# Designing a minibinder for 8-oxo-dGTP diphosphatase

The target is 8-oxo-dGTP diphosphatase from a Verrucomicrobiota bacterium.

Target sequence: MDVVCGIVVREDGKILICQRGEGRALAGLWEFPGGKIESGESPQQALVRELREELSIEVWVGPALTAVAWSYPWAELRLLPFLCVHIAGEMELREHQAMQWVAPELGNCDNWAPADEPICRELQDLAYKHGNLLDMCQHA

Starting binder: QRELLKELMEEVEELVEEAEEFAKDYEFSEKVRKKISAWKTFIKKANVDAMNDEALEMLIEGAEEAIELFRKAIAEAREARRRNQ

Here is the predicted structure of the unmutated complex.
Amino acid sequence: MDVVCGIVVREDGKILICQRGEGRALAGLWEFPGGKIESGESPQQALVRELREELSIEVWVGPALTAVAWSYPWAELRLLPFLCVHIAGEMELREHQAMQWVAPELGNCDNWAPADEPICRELQDLAYKHGNLLDMCQHA
Amino acid sequence: QRELLKELMEEVEELVEEAEEFAKDYEFSEKVRKKISAWKTFIKKANVDAMNDEALEMLIEGAEEAIELFRKAIAEAREARRRNQ
């Protein structure tokens, strides 16, 4: 199952994390927002659609990070993460119960959805190397 | 249904611990290793009381399948250990 997620980077280098609402198996854990790639979509198209649906925002999709293969009890997934920049829309929590802007140098991922933990570690390394993740995001 | 899933997850957790003990000197298949890791990480973070009926039903079925898989794998590991002693 191919899934995309977006790491929305703010001007100060902080990244958006979202807390899953109640109901599903990973309720209450933090994640990068995203969802399944639908038939006929590119990963970038799926991500734009998902962030529009979940957060009411339009994003520019930047470079991909390392894909994560993860096994949950209910599914095997391939998570495709992308850096993103917010370009339009007023952010609304349509599906998540909370959001937070955090520094990418997070040391502890205990409250994270398991599949997102490797992304958290990659972001820490990238932020150390670049100082601000926006340096990796060039948009017209 | 929550109580059933909690009971099944306790049994899964016990089987995972037993399988990990055998894994010190027995190589489980990739399928078994992935399922062990998947359930171990999920059980640590799961909040069964926050789940809806659809999630509960899915996970009950998955837990029953995992229990069967892990019991079979552990039995194979135990037999292999006996043959090598």

Every structure and binding effect here is a computational prediction, and none was measured.

## 1. Lys45 and Ala50

The binder's Lys45, in helix 2, touches the target's Leu29 and Pro114, hydrogen-bonds to the Asp110 and Trp112 backbones, and forms a salt bridge with Glu117. The binder's loop residue Ala50 shares a backbone hydrogen bond with target Gly23. Do glutamate in place of Lys45 and proline in place of Ala50 improve predicted affinity?

No, it is far poorer, with no reliable placement on the target. Glutamate may repel Glu117, and proline lacks a backbone NH, so either could be responsible. The starting binder remains the working design.

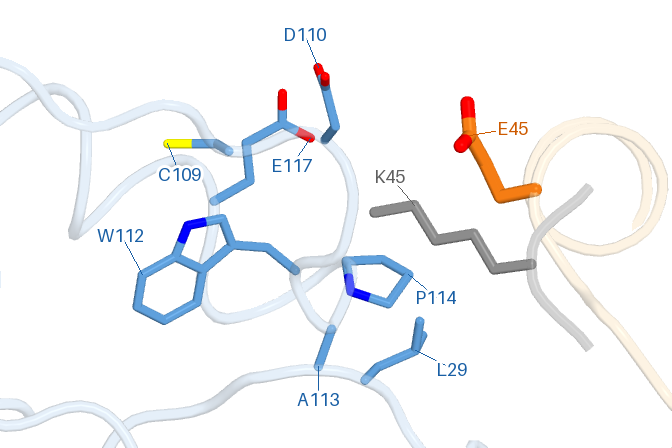
Glutamate in place of Lys45 near target Trp112, Pro114 and Glu117, with the old side chain gray, the new one orange and target residues blue. In every panel, a dashed line is a polar contact in that particular model; the text counts only contacts that most of the models share.

## 2. Ala50 and Asn52

Both binder loop residues make backbone hydrogen bonds with the target's Gly23. Would glutamine in place of each mature predicted affinity?

No, it erodes sharply. Gln50 keeps its bond and reaches target Ala27, but Gln52 loses its bond, and binder Phe42 leaves target Ala25. The pairing between the two loops probably suffers.

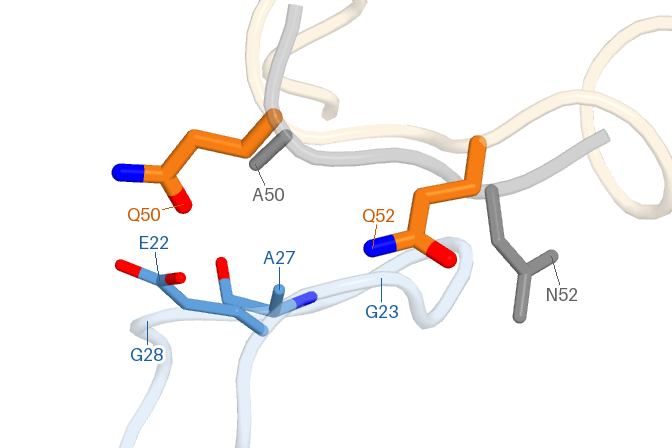
Glutamines in place of Ala50 and Asn52 near target Gly23 and Ala27.

## 3. Ala38 and Leu59

The binder's Ala38, in helix 2, lies against target Ser71, Tyr72 and Pro73, while its Leu59, in helix 3, meets target Trp74. What verdict would you give leucine in place of Ala38 with tyrosine in place of Leu59?

Very unfavourable: predicted binding drops, and no dependable complex forms. Both mutations add bulk, and either may crowd the target.

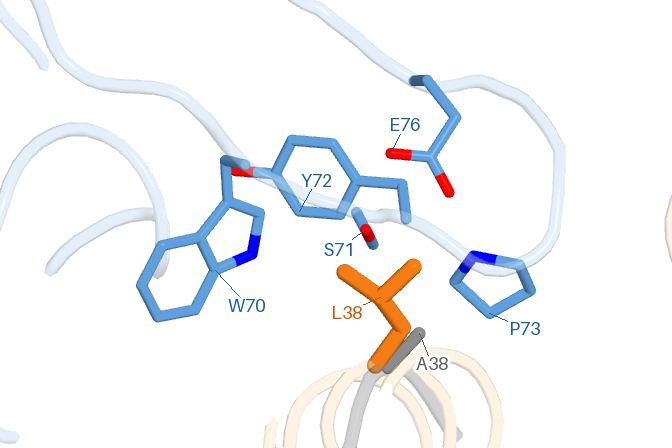
Leucine in place of Ala38, overlaid on the earlier pose near target Ser71, Tyr72 and Pro73.

## 4. Ala38 and Phe42

One helical turn from Ala38, the binder's Phe42 contacts target Ala25, Leu26, Pro73 and Trp74. With tyrosine in place of both binder residues, is predicted binding tighter, looser or the same?

Much looser, and the placement is uncertain. A ring at 38 may not fit, or a hydroxyl at 42 may be buried without a partner.

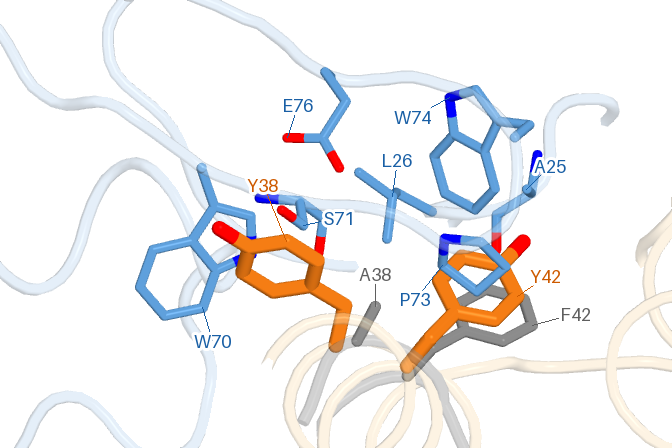
Tyrosines in place of Ala38 and Phe42, overlaid on the earlier pose near target Ala25, Pro73 and Trp74.

## 5. Lys34

The binder's Lys34, in helix 2, only grazes target Ser71 and Glu76. True or false: leucine in place of Lys34 would favour predicted binding?

False; it disfavours binding. Leucine grazes the same residues, and binder Lys45 loses its bond to target Asp110. The contacts explain little, though a positive charge near Glu76 may be useful.

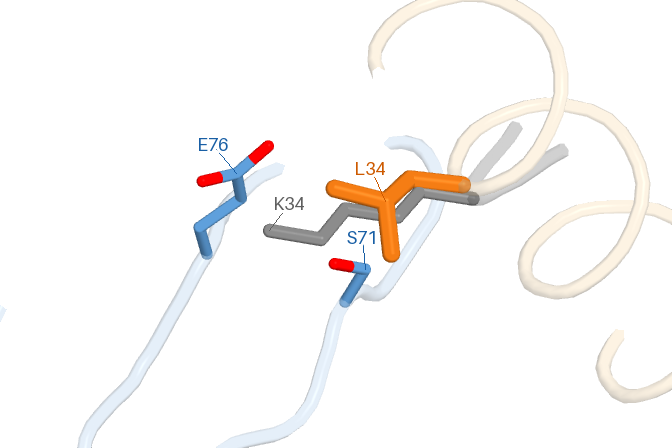
Leucine in place of Lys34 near target Ser71 and Glu76.

## 6. Phe42

The binder's Phe42 bridges two target loops, at Ala25 and Leu26 and at Pro73 and Trp74. Is tryptophan in place of Phe42 predicted to be beneficial, detrimental or neutral?

Beneficial. Trp42 gives up Leu26 but keeps the other three contacts and hydrogen-bonds to the Ala25 backbone. Binder Ala50 gains target Glu22, while binder Lys45 loses its Asp110 bond. Indole probably suits this site by combining a broad nonpolar face with an NH donor. This variant becomes the working design.

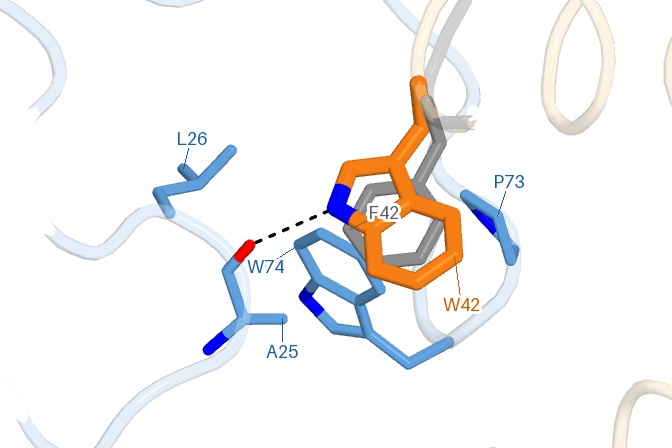
Tryptophan in place of Phe42 near target Ala25, Leu26, Pro73 and Trp74.

## 7. Lys35 and Leu59

The binder's Lys35, in helix 2, now only brushes target Pro73, and its Leu59 rests against target Trp74. Do glycine in place of Lys35 and methionine in place of Leu59 give better predicted affinity than the working design has?

No, far poorer, with no trustworthy binding position. Glycine could destabilize the helix, and flexible methionine may fit less snugly than leucine.

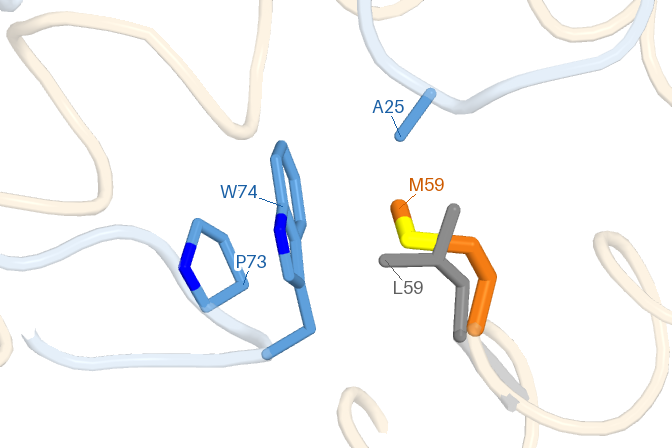
Methionine in place of Leu59, overlaid on the earlier pose near target Ala25, Pro73 and Trp74.

## 8. Trp39 and Lys45

The binder's Trp39, in helix 2, touches target Pro73, and its Lys45 bonds to target Trp112 and Glu117. Would phenylalanine in place of Trp39 with isoleucine in place of Lys45 count as affinity-maturing?

No, predicted affinity erodes severely, and the binder finds no convincing position. Isoleucine cannot make lysine's polar bonds, though the smaller ring at 39 may also contribute.

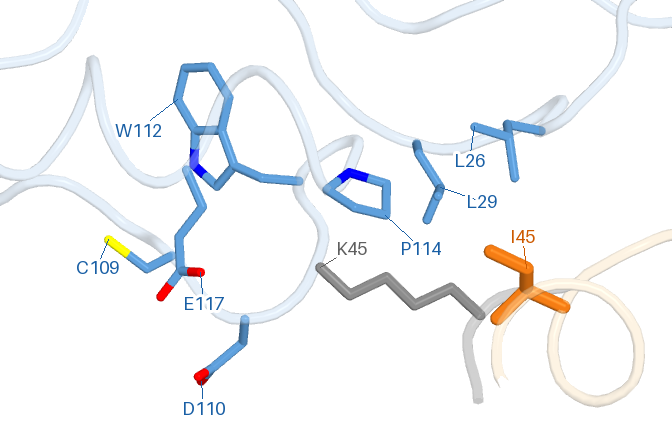
Isoleucine in place of Lys45 near target Leu29, Trp112, Pro114 and Glu117.

## 9. Ala38 and Trp39

These binder neighbours both touch the target's Pro73. What is your verdict on tryptophan in place of Ala38 with asparagine in place of Trp39?

Strongly unfavourable: predicted binding falls, leaving no credible complex. Moving the large ring one position along may overfill the space at 38 while removing nonpolar contact at 39.

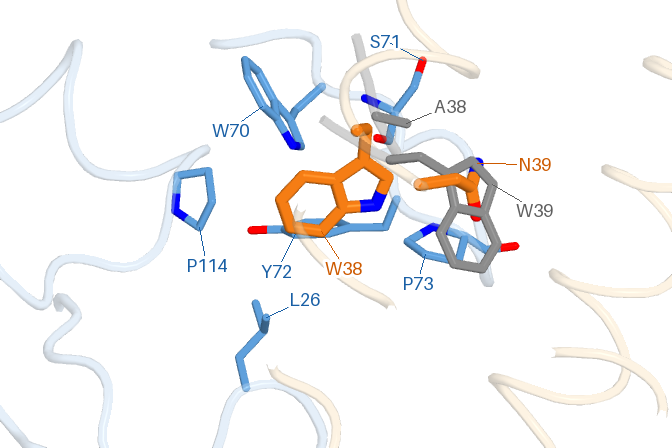
Tryptophan in place of Ala38 and asparagine in place of Trp39 near target Ser71, Tyr72 and Pro73.

## 10. Met51 and Leu59

The binder's loop residue Met51 touches target Ala25, and its Leu59 touches target Trp74. Do asparagine in place of Met51 and valine in place of Leu59 make predicted binding tighter, looser or the same?

Far looser, with no reliable placement. Both side chains shorten and one turns polar, which plausibly strips away hydrophobic contact.

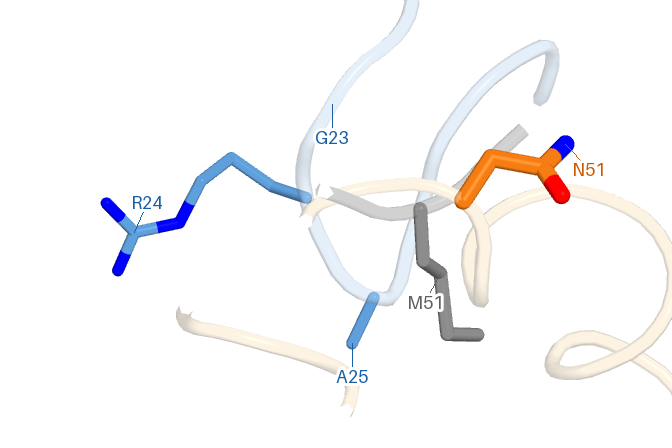
Asparagine in place of Met51, overlaid on the earlier pose near target Gly23, Arg24 and Ala25.

## 11. Ala50 and Ala75

The binder's Ala50 touches target Glu22 and bonds to Gly23, whereas its Ala75, in helix 3, has no steady target contact. True or false: leucine in place of Ala50 with glutamate in place of Ala75 would favour predicted binding?

True. Leu50 keeps both interactions and adds target Ala27, while binder Leu59 gains target Ala25. Glu75 stays out of contact. Extra nonpolar contact at 50 is a plausible reason, but the mutations are not tested separately. Both enter the working design.

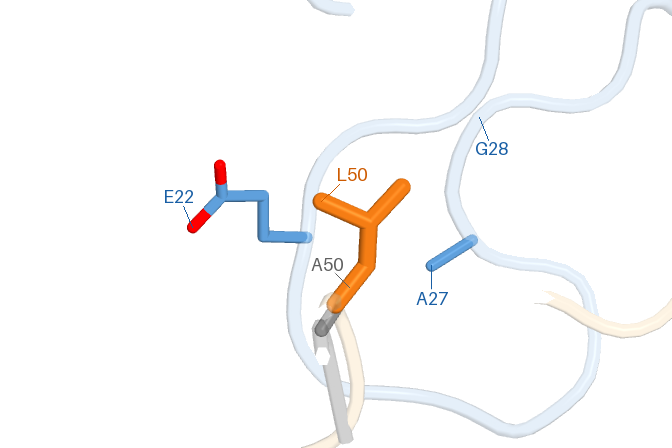
Leucine in place of Ala50 near target Glu22, Ala27 and Gly28.

## 12. Leu50 and Leu59

The binder's Leu50 lies against target Glu22 and Ala27, and its Leu59 against target Ala25 and Trp74. Is glutamate in place of Leu50 with isoleucine in place of Leu59 predicted to be beneficial, detrimental or neutral?

Highly detrimental, and no dependable complex emerges. Glutamate may be repelled by Glu22, and isoleucine's different shape could add to the loss.

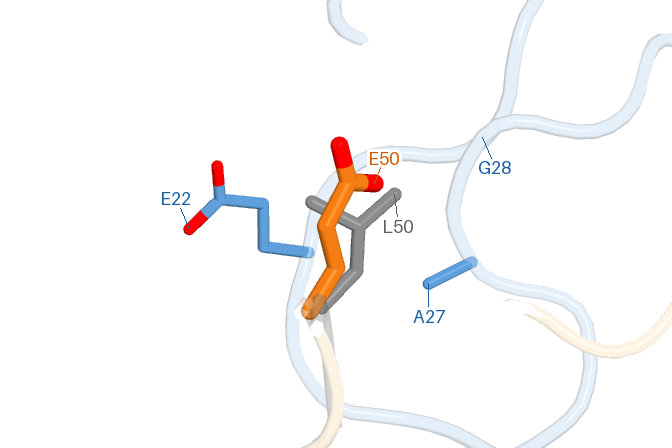
Glutamate in place of Leu50, overlaid on the earlier pose near target Glu22 and Ala27.

## 13. Glu65

The binder's Glu65, in helix 3, makes no lasting contact with the target. Does lysine in place of Glu65 give better predicted affinity?

No, about equal. Lysine makes no lasting contact either, which probably explains why the charge reversal matters so little. The working design keeps Glu65.

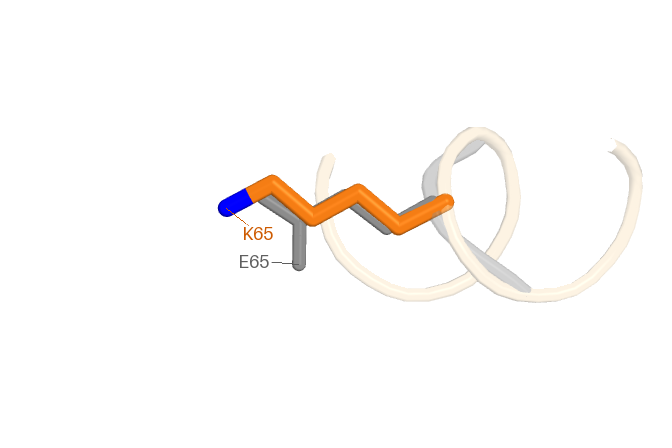
Lysine in place of Glu65, with no target residue close enough to draw.

## 14. Leu59

The binder's Leu59 touches target Ala25 and Trp74. Would isoleucine in place of Leu59, on its own, mature predicted affinity?

No, it erodes affinity. Ile59 touches the same residues, so the contacts do not explain the loss. Branching closer to the backbone may spoil a fit that suits leucine. The steeper fall in variant 12 suggests that Glu50 adds a cost there.

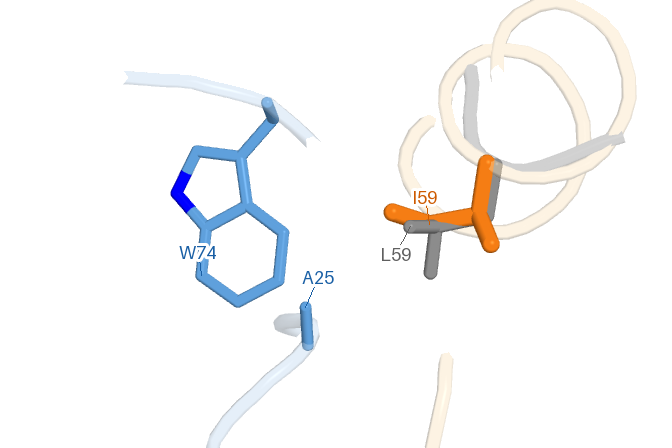
Isoleucine in place of Leu59 near target Ala25 and Trp74.

## 15. Ala38 and Trp39

The binder's Ala38 meets target Ser71, Tyr72 and Pro73, and its Trp39 also meets Pro73. What verdict fits methionine in place of Ala38 with glutamate in place of Trp39?

Very unfavourable; predicted binding goes far down. Met38 keeps alanine's partners, but Glu39 has no steady contact. Binder Thr41 gains target Pro114, binder Leu59 trades target Ala25 for Pro73, and binder Trp42 loses its Ala25 hydrogen bond. Added bulk or the missing ring may shift the binder out of its favoured position.

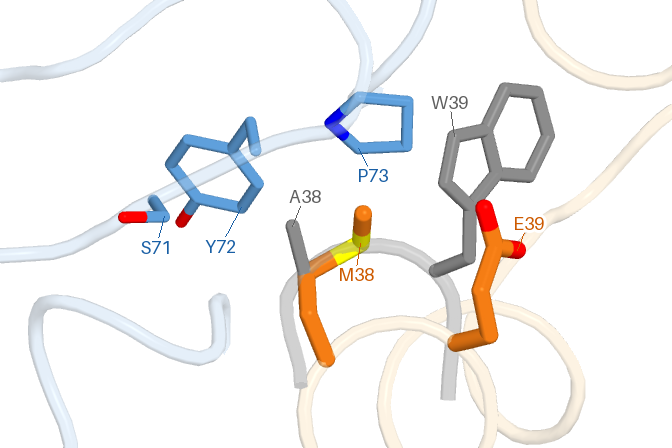
Methionine in place of Ala38 and glutamate in place of Trp39 near target Ser71, Tyr72 and Pro73.

## 16. Leu50 and Leu59

The binder's Leu50 contacts target Glu22, Gly23 and Ala27, and its Leu59 contacts target Ala25 and Trp74. With alanine in place of Leu50 and methionine in place of Leu59, is predicted binding tighter, looser or the same?

Much looser, with the placement unresolved. Earlier working designs tolerate Ala50, so suspicion falls on Met59, which also appears in variant 7 but is never tested alone.

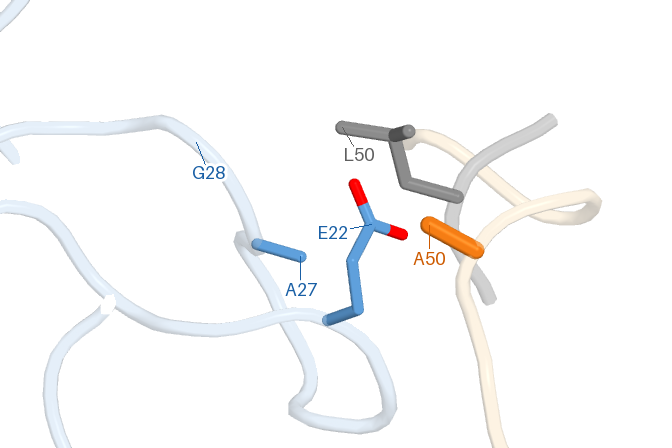
Alanine in place of Leu50 near target Glu22, Ala27 and Gly28.

## 17. Met51

The binder's Met51 rests against the target's Ala25. True or false: arginine in place of Met51 would favour predicted binding?

False; this single mutation strongly disfavours it and leaves no credible complex. Together with the asparagine in variant 10, it suggests that the site needs a nonpolar side chain.

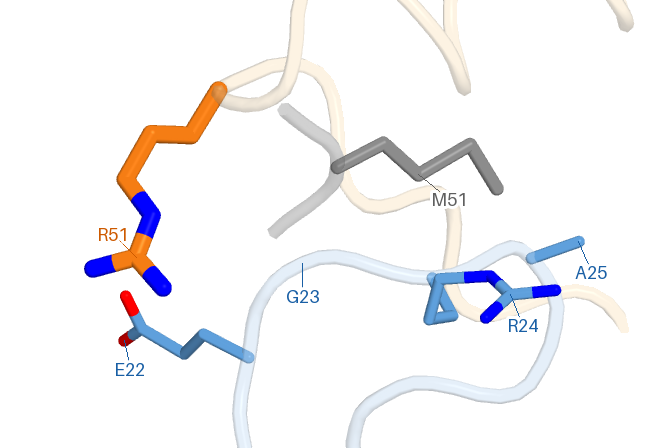
Arginine in place of Met51, overlaid on the earlier pose near target Glu22, Arg24 and Ala25.

## 18. Met58

The binder's Met58, in helix 3, touches the target's Trp74. Is leucine in place of Met58 predicted to be beneficial, detrimental or neutral?

Detrimental. Leu58 still reaches Trp74, but binder Leu59 loses target Ala25. Methionine's unbranched, sulfur-containing chain may conform better to the aromatic ring.

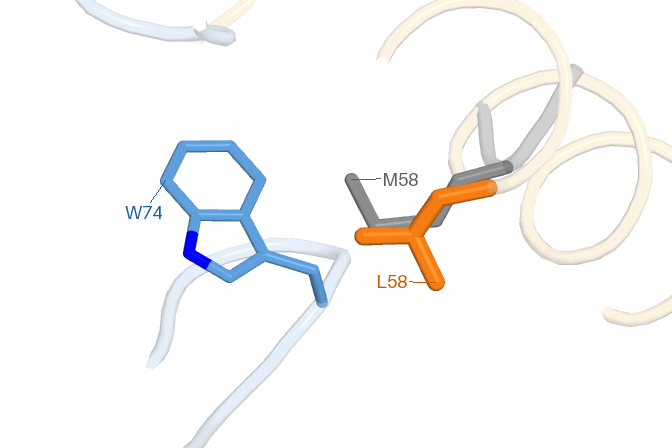
Leucine in place of Met58 near target Trp74.

## 19. Thr41 and Ala55

The binder's Thr41, in helix 2, touches target Trp70, and its Ala55, in helix 3, touches target Arg24. Do serine in place of Thr41 and threonine in place of Ala55 give better predicted affinity?

Yes, better. Thr55 keeps Arg24, adds target Ala25 and hydrogen-bonds to the target's Gly23 backbone. Ser41 only skims target Trp70 and Pro114, and binder Leu59 loses Ala25. Threonine's hydroxyl and methyl group plausibly suit this loop, though neither mutation is isolated. Both are carried forward.

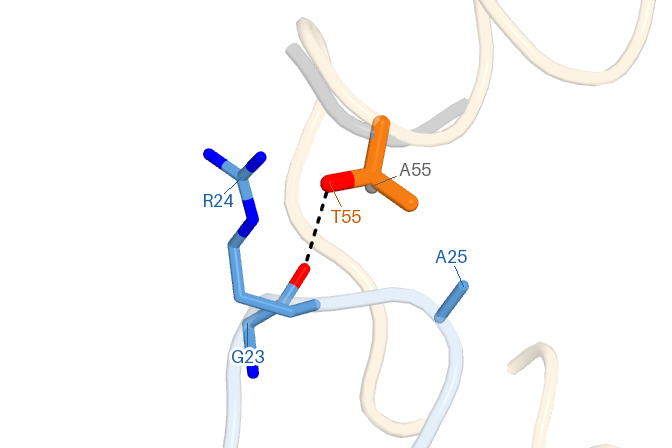
Threonine in place of Ala55 near target Gly23, Arg24 and Ala25.

## The resulting design

Variant 19 is the best overall, with a confidently modelled interface and far better predicted binding than the starting binder. It carries the mutations Ser41, Trp42, Leu50, Thr55 and Glu75.

Final binder: QRELLKELMEEVEELVEEAEEFAKDYEFSEKVRKKISAWKSWIKKANVDLMNDETLEMLIEGAEEAIELFRKAIEEAREARRRNQ

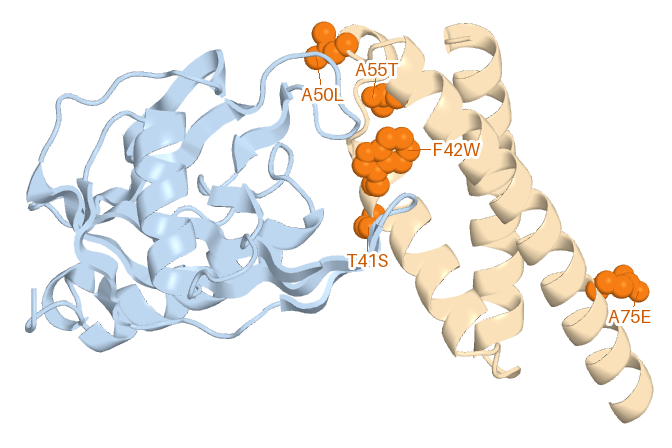
The final complex, with the target pale blue, the binder pale orange and the side chains that differ from the start as orange spheres.

## What this target wants from a binder

The predictions favour a binder that grips two target loops, Glu22 to Ala27 and Pro73 to Trp74. Tryptophan at binder position 42 spans both and is the one gain traced to a single mutation.

Along the first loop, they favour backbone hydrogen bonds to target Gly23 from binder positions 50 and 52, nonpolar Leu50 and Met51, and a small hydrogen-bonding Thr55. Binder Asn47 adds a bond to the target's Ala27 backbone. Around the second loop, they favour a small Ala38, an aromatic Trp39, and Met58 and Leu59 against target Trp74, where even similar hydrophobic replacements lose ground. Binder Lys45 supplies a positive charge for target Glu117 and bonds to the Cys109 and Trp112 backbones.

The predictions argue against arginine at binder position 51, leucine at 34 or 58, and isoleucine at 59. On the weaker evidence of paired mutations, they also discourage bulk at 38, acid at 50, and replacing Trp39, Lys45 or Asn52.